Interviewer: The target is a CHRD domain-containing protein from Qipengyuania: MPTMRNTRLAATLALAALTVSPAGAQGDNLLAANLFGDQVEGGGAGERATGDFNGLYDRASGELCYYLEADGIGGDATAAHIHKGKRGSTGAEVVTLEMAEMDEACVAVEAGAIAAMLRSPEDYYVDIHTAAHRDGAVRGQLKDD

The starting design is a 63-residue minibinder: SDEESRARLKFLLRQLENLQRLQRKSKGFSDGRKAAIKNNIKSVIAQLQQVLAEREAAAAAAQ

Folding the sequences together gives this model.
Amino acid sequence: MPTMRNTRLAATLALAALTVSPAGAQGDNLLAANLFGDQVEGGGAGERATGDFNGLYDRASGELCYYLEADGIGGDATAAHIHKGKRGSTGAEVVTLEMAEMDEACVAVEAGAIAAMLRSPEDYYVDIHTAAHRDGAVRGQLKDD
Amino acid sequence: SDEESRARLKFLLRQLENLQRLQRKSKGFSDGRKAAIKNNIKSVIAQLQQVLAEREAAAAAAQ
Repeated sequence: MPTMRNTRLAATLALAALTVSPAGAQGDNLLAANLFGDQVEGGGAGERATGDFNGLYDRASGELCYYLEADGIGGDATAAHIHKGKRGSTGAEVVTLEMAEMDEACVAVEAGAIAAMLRSPEDYYVDIHTAAHRDGAVRGQLKDD
Repeated sequence: SDEESRARLKFLLRQLENLQRLQRKSKGFSDGRKAAIKNNIKSVIAQLQQVLAEREAAAAAAQ
């Protein structure tokens, strides 16, 4: 029995794998939110407080990579999260976001959690907390873009 | 490399935020300038998607 197990087969398969197709049927790896004080129950940091979230899921690393920014929140952010909860509701934290060092960061997230957020983004919200607004300075529902 | 492409994702996310900030400040801009900002946003999103696809392909090849 001739055994033709050599590297030529692997090289051929590697070339075929380089034909890039759109990611999955959805192709959706992007999540966004516009955050406002008046979206927080009780008014948060007020009408002029805002924030922006843009994130994407990197399947290669299993990370949500994002840019998060806030303005007019009345001090330094102490925490930021993604919660499961519809507009006007408070829900469980599903992702802890990093606020300490940079406007952009990557955090590990379970693939099932990301899939749920991409499927039904308006069931989830992003919020930012401060010392003065421990229950939230600003929040906004996820949307895909 | 993995580190370089990951840094490109972060850079492009920052550029997306900068463009969206400019878009929010575009009240007095001409229709042509507003359209250009919108097209630049689409281009950055397309570049993000391309980098993600390249990273996924590279991870699959290294299995």

What does the site look like?

Designer: Every structure and binding outcome here comes from prediction, not measurement. The site is a set of strands and adjoining loops, where the target's L56, C65, Y66 and Y67 offer a largely nonpolar surface among the acidic D52, D58, E63, E69, E104 and D145. The binder's first helix lies across it, making contacts from R6 to R24, while its second helix meets the target around L56 to A60. Each mutant is compared with the parent sequence, the best design up to that point.

Interviewer: What happens with L9→D and R14→A, both in the first helix?

Designer: Predicted binding is greatly reduced. In the parent, L9 rests against the target's D58, and R14 lies on its Y67 and forms a salt bridge with its E104. The mutant has no reliable placement. An acid beside D58 and the loss of the arginine could both hurt, but their effects can't be separated.

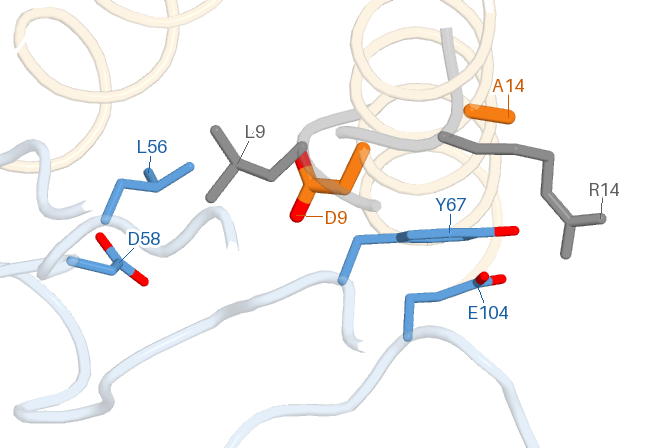
L9→D and R14→A laid onto the parent's pose, with old side chains gray, new ones orange, and target L56, D58, Y67 and E104 blue. In every panel, a dashed line is a polar contact in that particular model; only those that persist from model to model count as bonds in the text.

Interviewer: And L22→F in the first helix with A35→L in the second?

Designer: That mutant comes out far behind in the prediction. Neither original residue keeps a contact with the target, yet the binder can no longer be placed with confidence. Larger side chains might disturb its own fold, but the contacts offer no explanation.

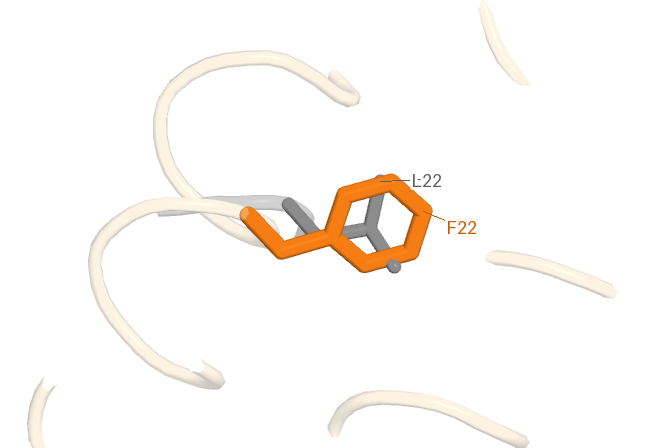
L22→F, with no target residue near enough to draw.

Interviewer: What about L22→R alone?

Designer: The predicted effect is negative. Neither side chain engages the target, but the binder's R14 loses its packing with target Y67, and L16 with target N54. That suggests position 22 influences the interface indirectly.

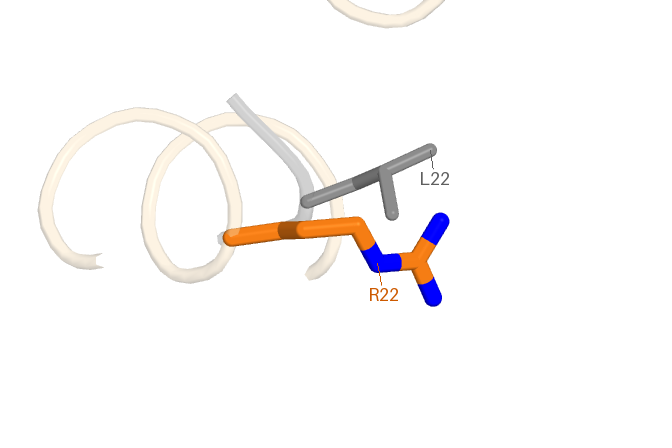
L22→R, with no target residue within drawing range.

Interviewer: How does R14→W fare together with L52→F in the second helix?

Designer: The pair is predicted to be severely damaging. The parent's L52 nestles against target N29, L56 and D58, while R14 pairs with target E104. Tryptophan removes that charge and both mutations add bulky rings, but without a trustworthy pose I can't blame either one.

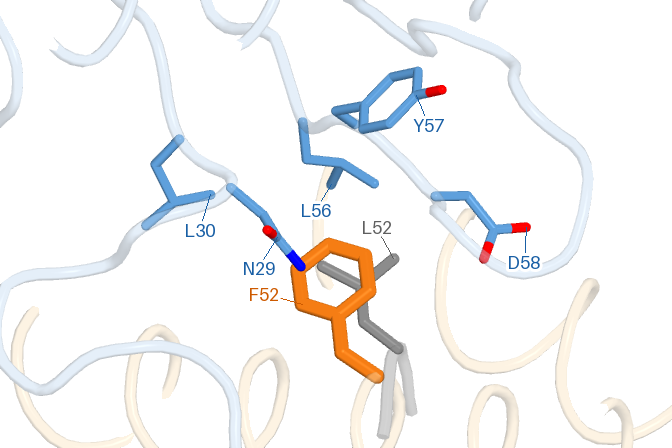
L52→F near target N29, L56, Y57 and D58.

Interviewer: What does K27→G do in the binder's loop?

Designer: Predicted binding is essentially unchanged. Neither lysine nor glycine makes a lasting contact, so this side chain seems dispensable. The parent sequence is kept.

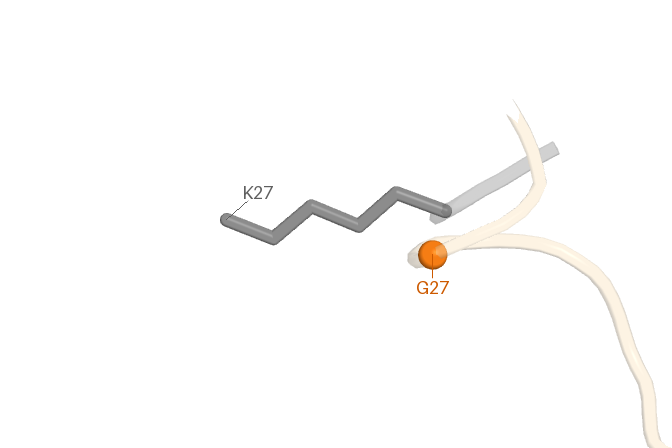
K27→G, with no target residue close enough to show.

Interviewer: And R6→H, early in the first helix?

Designer: It is predicted to destabilize the complex. Arginine forms a salt bridge with target E63 and leans on C106, whereas histidine only grazes that area. Being shorter and mostly neutral, it probably can't replace the charge pair, even though the binder's R24 gains packing with target D52.

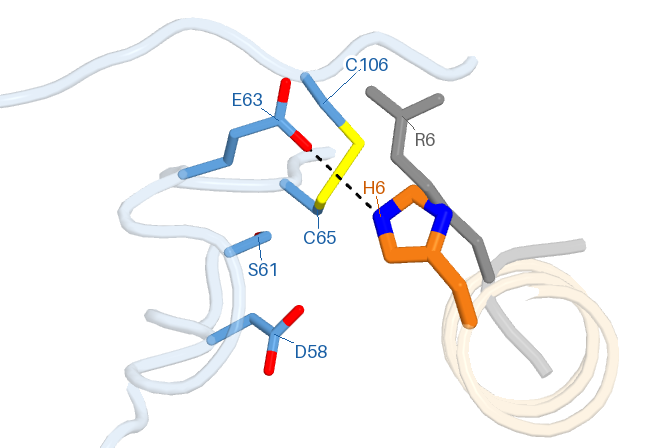
R6→H beside target D58, E63, C65 and C106.

Interviewer: What is the result of L52→Y?

Designer: It comes out behind in the prediction. Tyrosine keeps leucine's partners and adds hydrogen bonds to the target backbone at Y57 and R59. However, the binder shifts: R14 loses its bridge to target E104, and R6 and L13 leave target C106 and C65. New contacts, including one from K10 to target D103, apparently don't repay the cost of accommodating the ring.

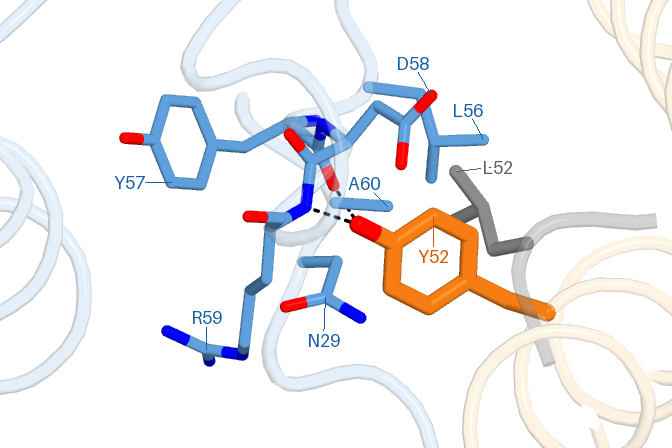
L52→Y among target N29, L56, Y57, D58 and R59.

Interviewer: How about R24→M in the first helix and A53→S in the second?

Designer: Predicted binding is reduced. R24 has a salt bridge to target D52, while methionine merely brushes D52 and N34. The binder's R6 also comes off target C106. Position 53 has no stable contact either way, so the lost bridge is the likelier cause, though it isn't isolated.

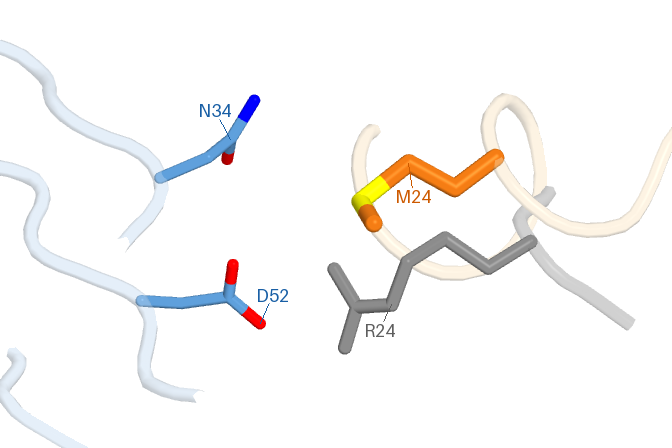
R24→M next to target N34 and D52.

Interviewer: And R14→I with A53→N?

Designer: Their predicted effect is negative. Isoleucine holds neither of arginine's contacts with target Y67 and E104, and position 53 stays out of the interface. Lost reach and charge are plausible reasons, although asparagine is also a poorer helix former than alanine.

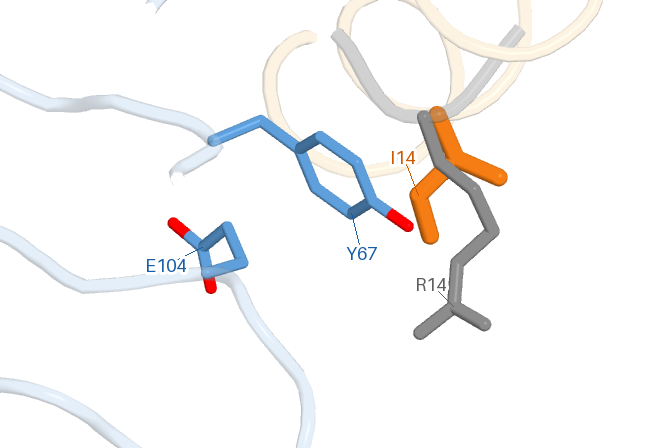
R14→I with target Y67 and E104.

Interviewer: What comes of Q49→N in the second helix?

Designer: It is predicted to be tolerated, with no real gain. Glutamine only skims target G27, N29 and L30, and asparagine skims D28 and N29, so little seems to be at stake. The starting design remains the parent sequence.

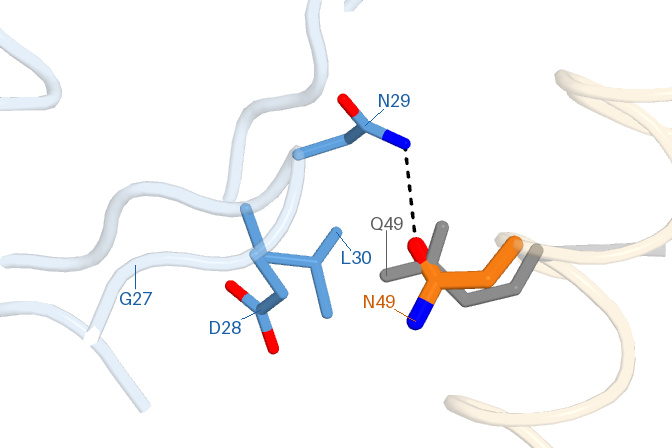
Q49→N beside target G27, D28, N29 and L30.

Interviewer: What about E17→K in the first helix with A60→K in the second?

Designer: This mutant comes out ahead in the prediction. E17 lies on target Y67, close to the like charges of D52 and E69. Lysine packs against Y67 and E69 and forms salt bridges with target D103 and E104. The binder's Q20 gains a hydrogen bond to Y67, while its R14 and L16 lose some packing. Turning repulsion into attraction is the likely explanation, although K60, which has no steady contact, isn't tested alone. Both mutations enter the parent sequence.

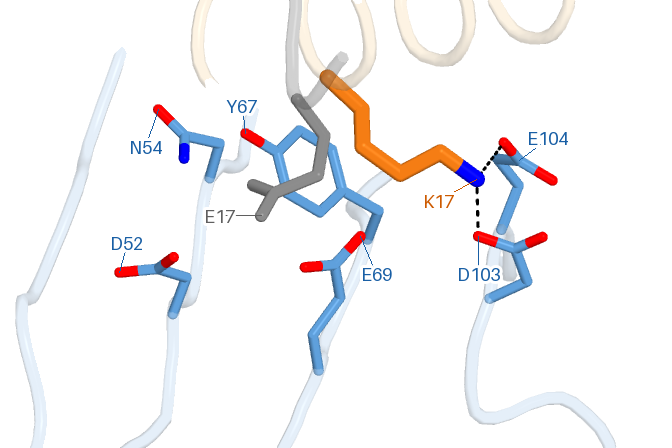
E17→K among target D52, Y67, E69, D103 and E104.

Interviewer: How does K10→E fare, in the first helix?

Designer: It is predicted to be damaging. Lysine only lightly touches target E104 and C106, and glutamate has no lasting contact. The binder shifts, with R6 picking up target D58 and S61. I infer that this acidic neighbourhood repels an added negative charge.

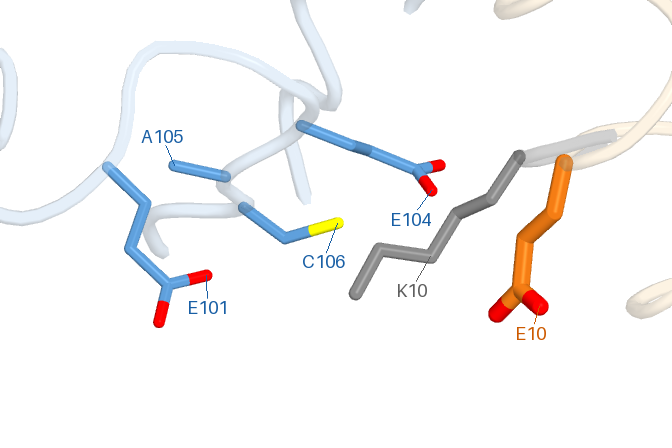
K10→E near target E101, E104 and C106.

Interviewer: And L13→Y, midway along the first helix, with L52→F?

Designer: Predicted binding is sharply reduced. L13 sits against target L56, C65 and Y66. Tyrosine trades the C65 packing for a backbone hydrogen bond and extends to Y67 and E104, while F52 loses target N29. The binder's Q20 also loses its hydrogen bond to Y67. The rings may fit less well than the leucines, but either could be responsible.

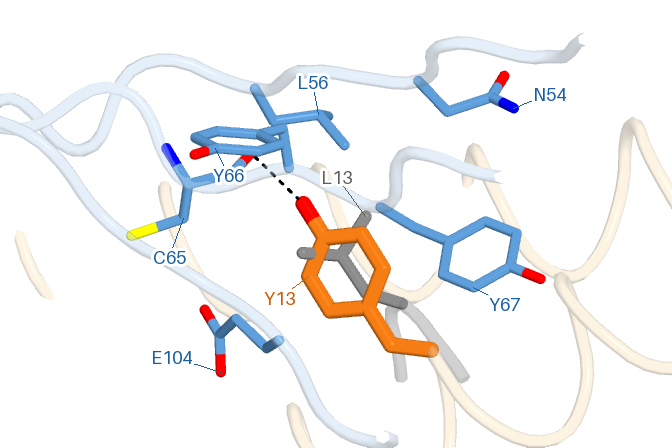
L13→Y against target L56, C65, Y66, Y67 and E104.

Interviewer: What happens with Q20→K, further along that helix?

Designer: Predicted binding is greatly improved. Glutamine's hydrogen bonds to target N54 and Y67 give way to a salt bridge with D145, the target's last residue. The binder's L16 regains target N54 and R24 settles against target D52, though L9 leaves target D58. A charge pair seems to suit this acidic region better than neutral hydrogen bonds do. K20 joins the parent sequence.

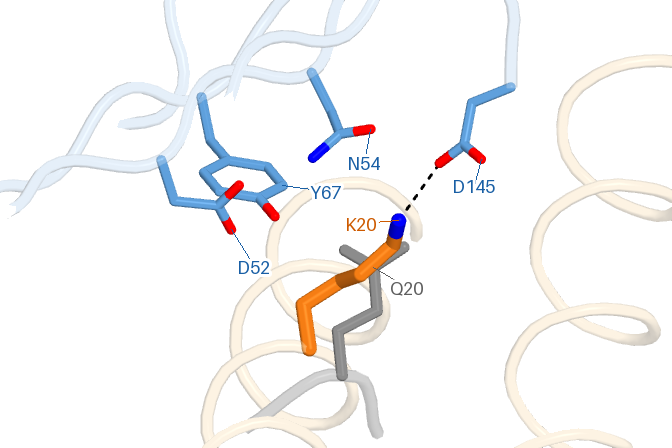
Q20→K with target D52, N54, Y67 and D145.

Interviewer: How about L13→K with R55→H in the second helix?

Designer: They are predicted to destabilize the complex severely. In this parent, L13 contacts target C65, Y66 and E104, and R55 both packs and pairs its charge with target D58. No dependable pose emerges for the mutant. Burying a charge at 13 and giving up the bridge at 55 are both plausible causes.

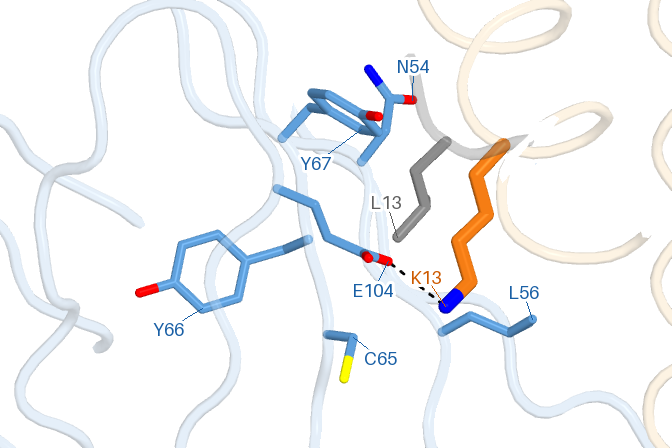
L13→K near target C65, Y66, Y67 and E104.

Interviewer: What do R24→K and L52→I do?

Designer: The mutant comes out about level in the prediction, so the parent stays. Lysine keeps the salt bridge to target D52 but not the one to E69, and isoleucine keeps target D58 but not L56. Preserving the charge at one position and a compact aliphatic side chain at the other appears sufficient.

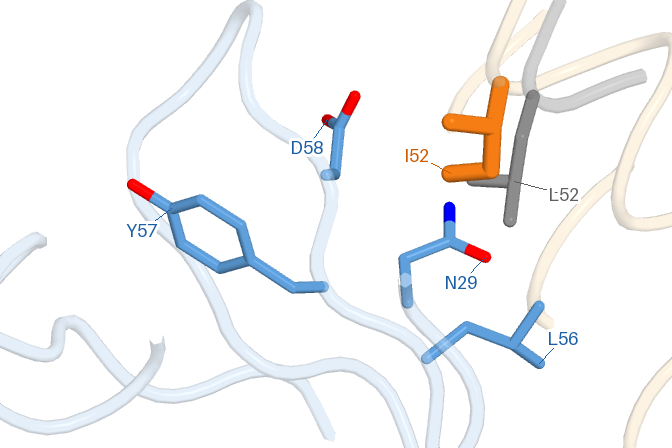
L52→I beside target N29, L56, Y57 and D58.

Interviewer: And R24→N with L48→R in the second helix?

Designer: The predicted effect is strongly negative. Asparagine loses the bridges to target D52 and E69, and the binder's R14 loses its bridge to E104. R48 still lies against target L56, but puts a charged side chain where two leucines met. Either mutation may contribute, and positive charge seems to need the right location to help.

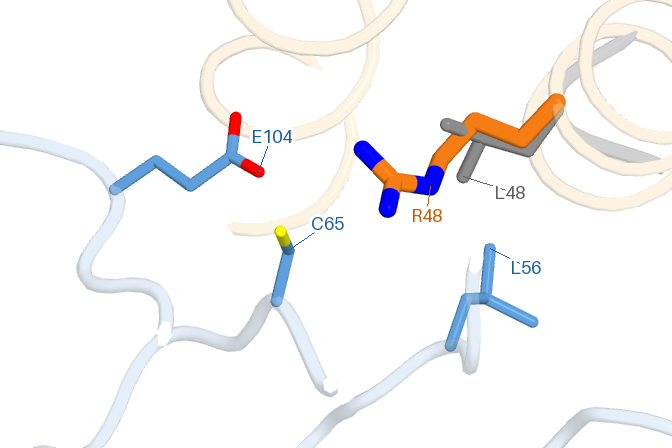
L48→R, with the old binder laid onto the new pose, near target L56, C65 and E104.

Interviewer: What about K10→L with A53→G?

Designer: Predicted binding is roughly unchanged, and neither mutation is kept. K10 rests on target E104, whereas leucine just grazes C65 and C106, and position 53 still has no partner. The binder's L9 regains target D58 as L13 loses E104. Taken with K10→E, this suggests that avoiding an acid at position 10 matters more than keeping lysine.

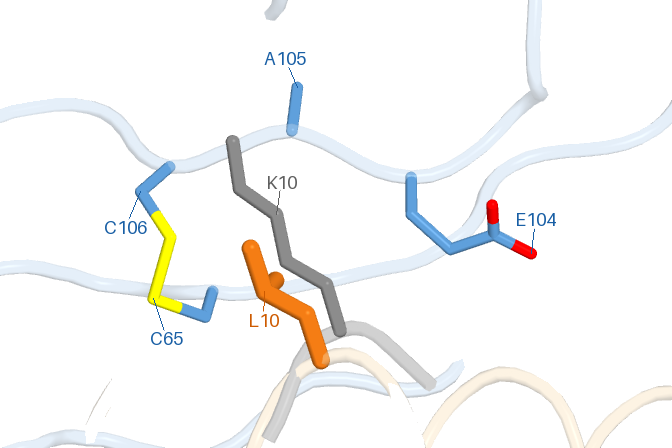
K10→L near target C65, E104, A105 and C106.

Interviewer: Which design is best overall?

Designer: The one carrying E17→K, Q20→K and A60→K: SDEESRARLKFLLRQLKNLKRLQRKSKGFSDGRKAAIKNNIKSVIAQLQQVLAEREAAAKAAQ

It comes out far ahead of the start in the prediction, with a confidently modelled interface.

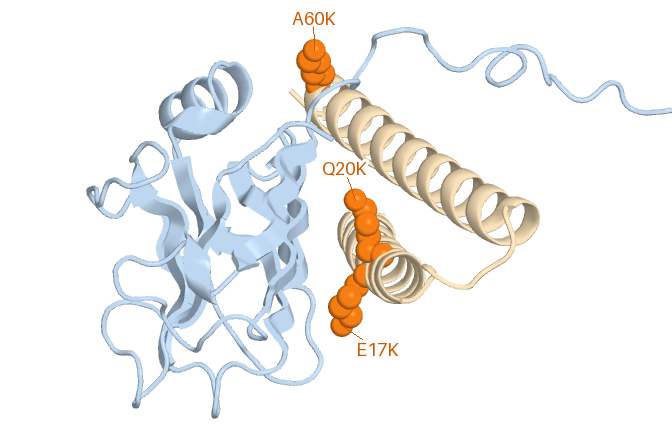
The whole final complex, with the target pale blue, the binder pale orange and side chains that differ from the start as orange spheres.

Interviewer: So what does this target want from a binder?

Designer: The predictions favor long, positively charged side chains facing its acids. On the first helix, R6 pairs with target E63, R14 and K17 with E104, K20 with D145, R21 with E69, and R24 with D52 and E69. On the second, R55 pairs with target D58. Single mutations support R6 and K20, while the case for the others rests on paired mutations or contacts alone. Lysine also appears acceptable at 24.

Between those charges, the predictions favor medium-sized aliphatic residues: L13 on target C65 and Y66, L16 on N54 and Y67, and L48 and L52 on L56, with isoleucine tolerated at 52. Mutants with rings at 13 or 52, or charges at 13 or 48, all fall behind, though mostly with a second mutation present. The predictions also argue against acids at 10 and probably at 9 and 17, and against replacing L22, even though it has no steady contact with the target.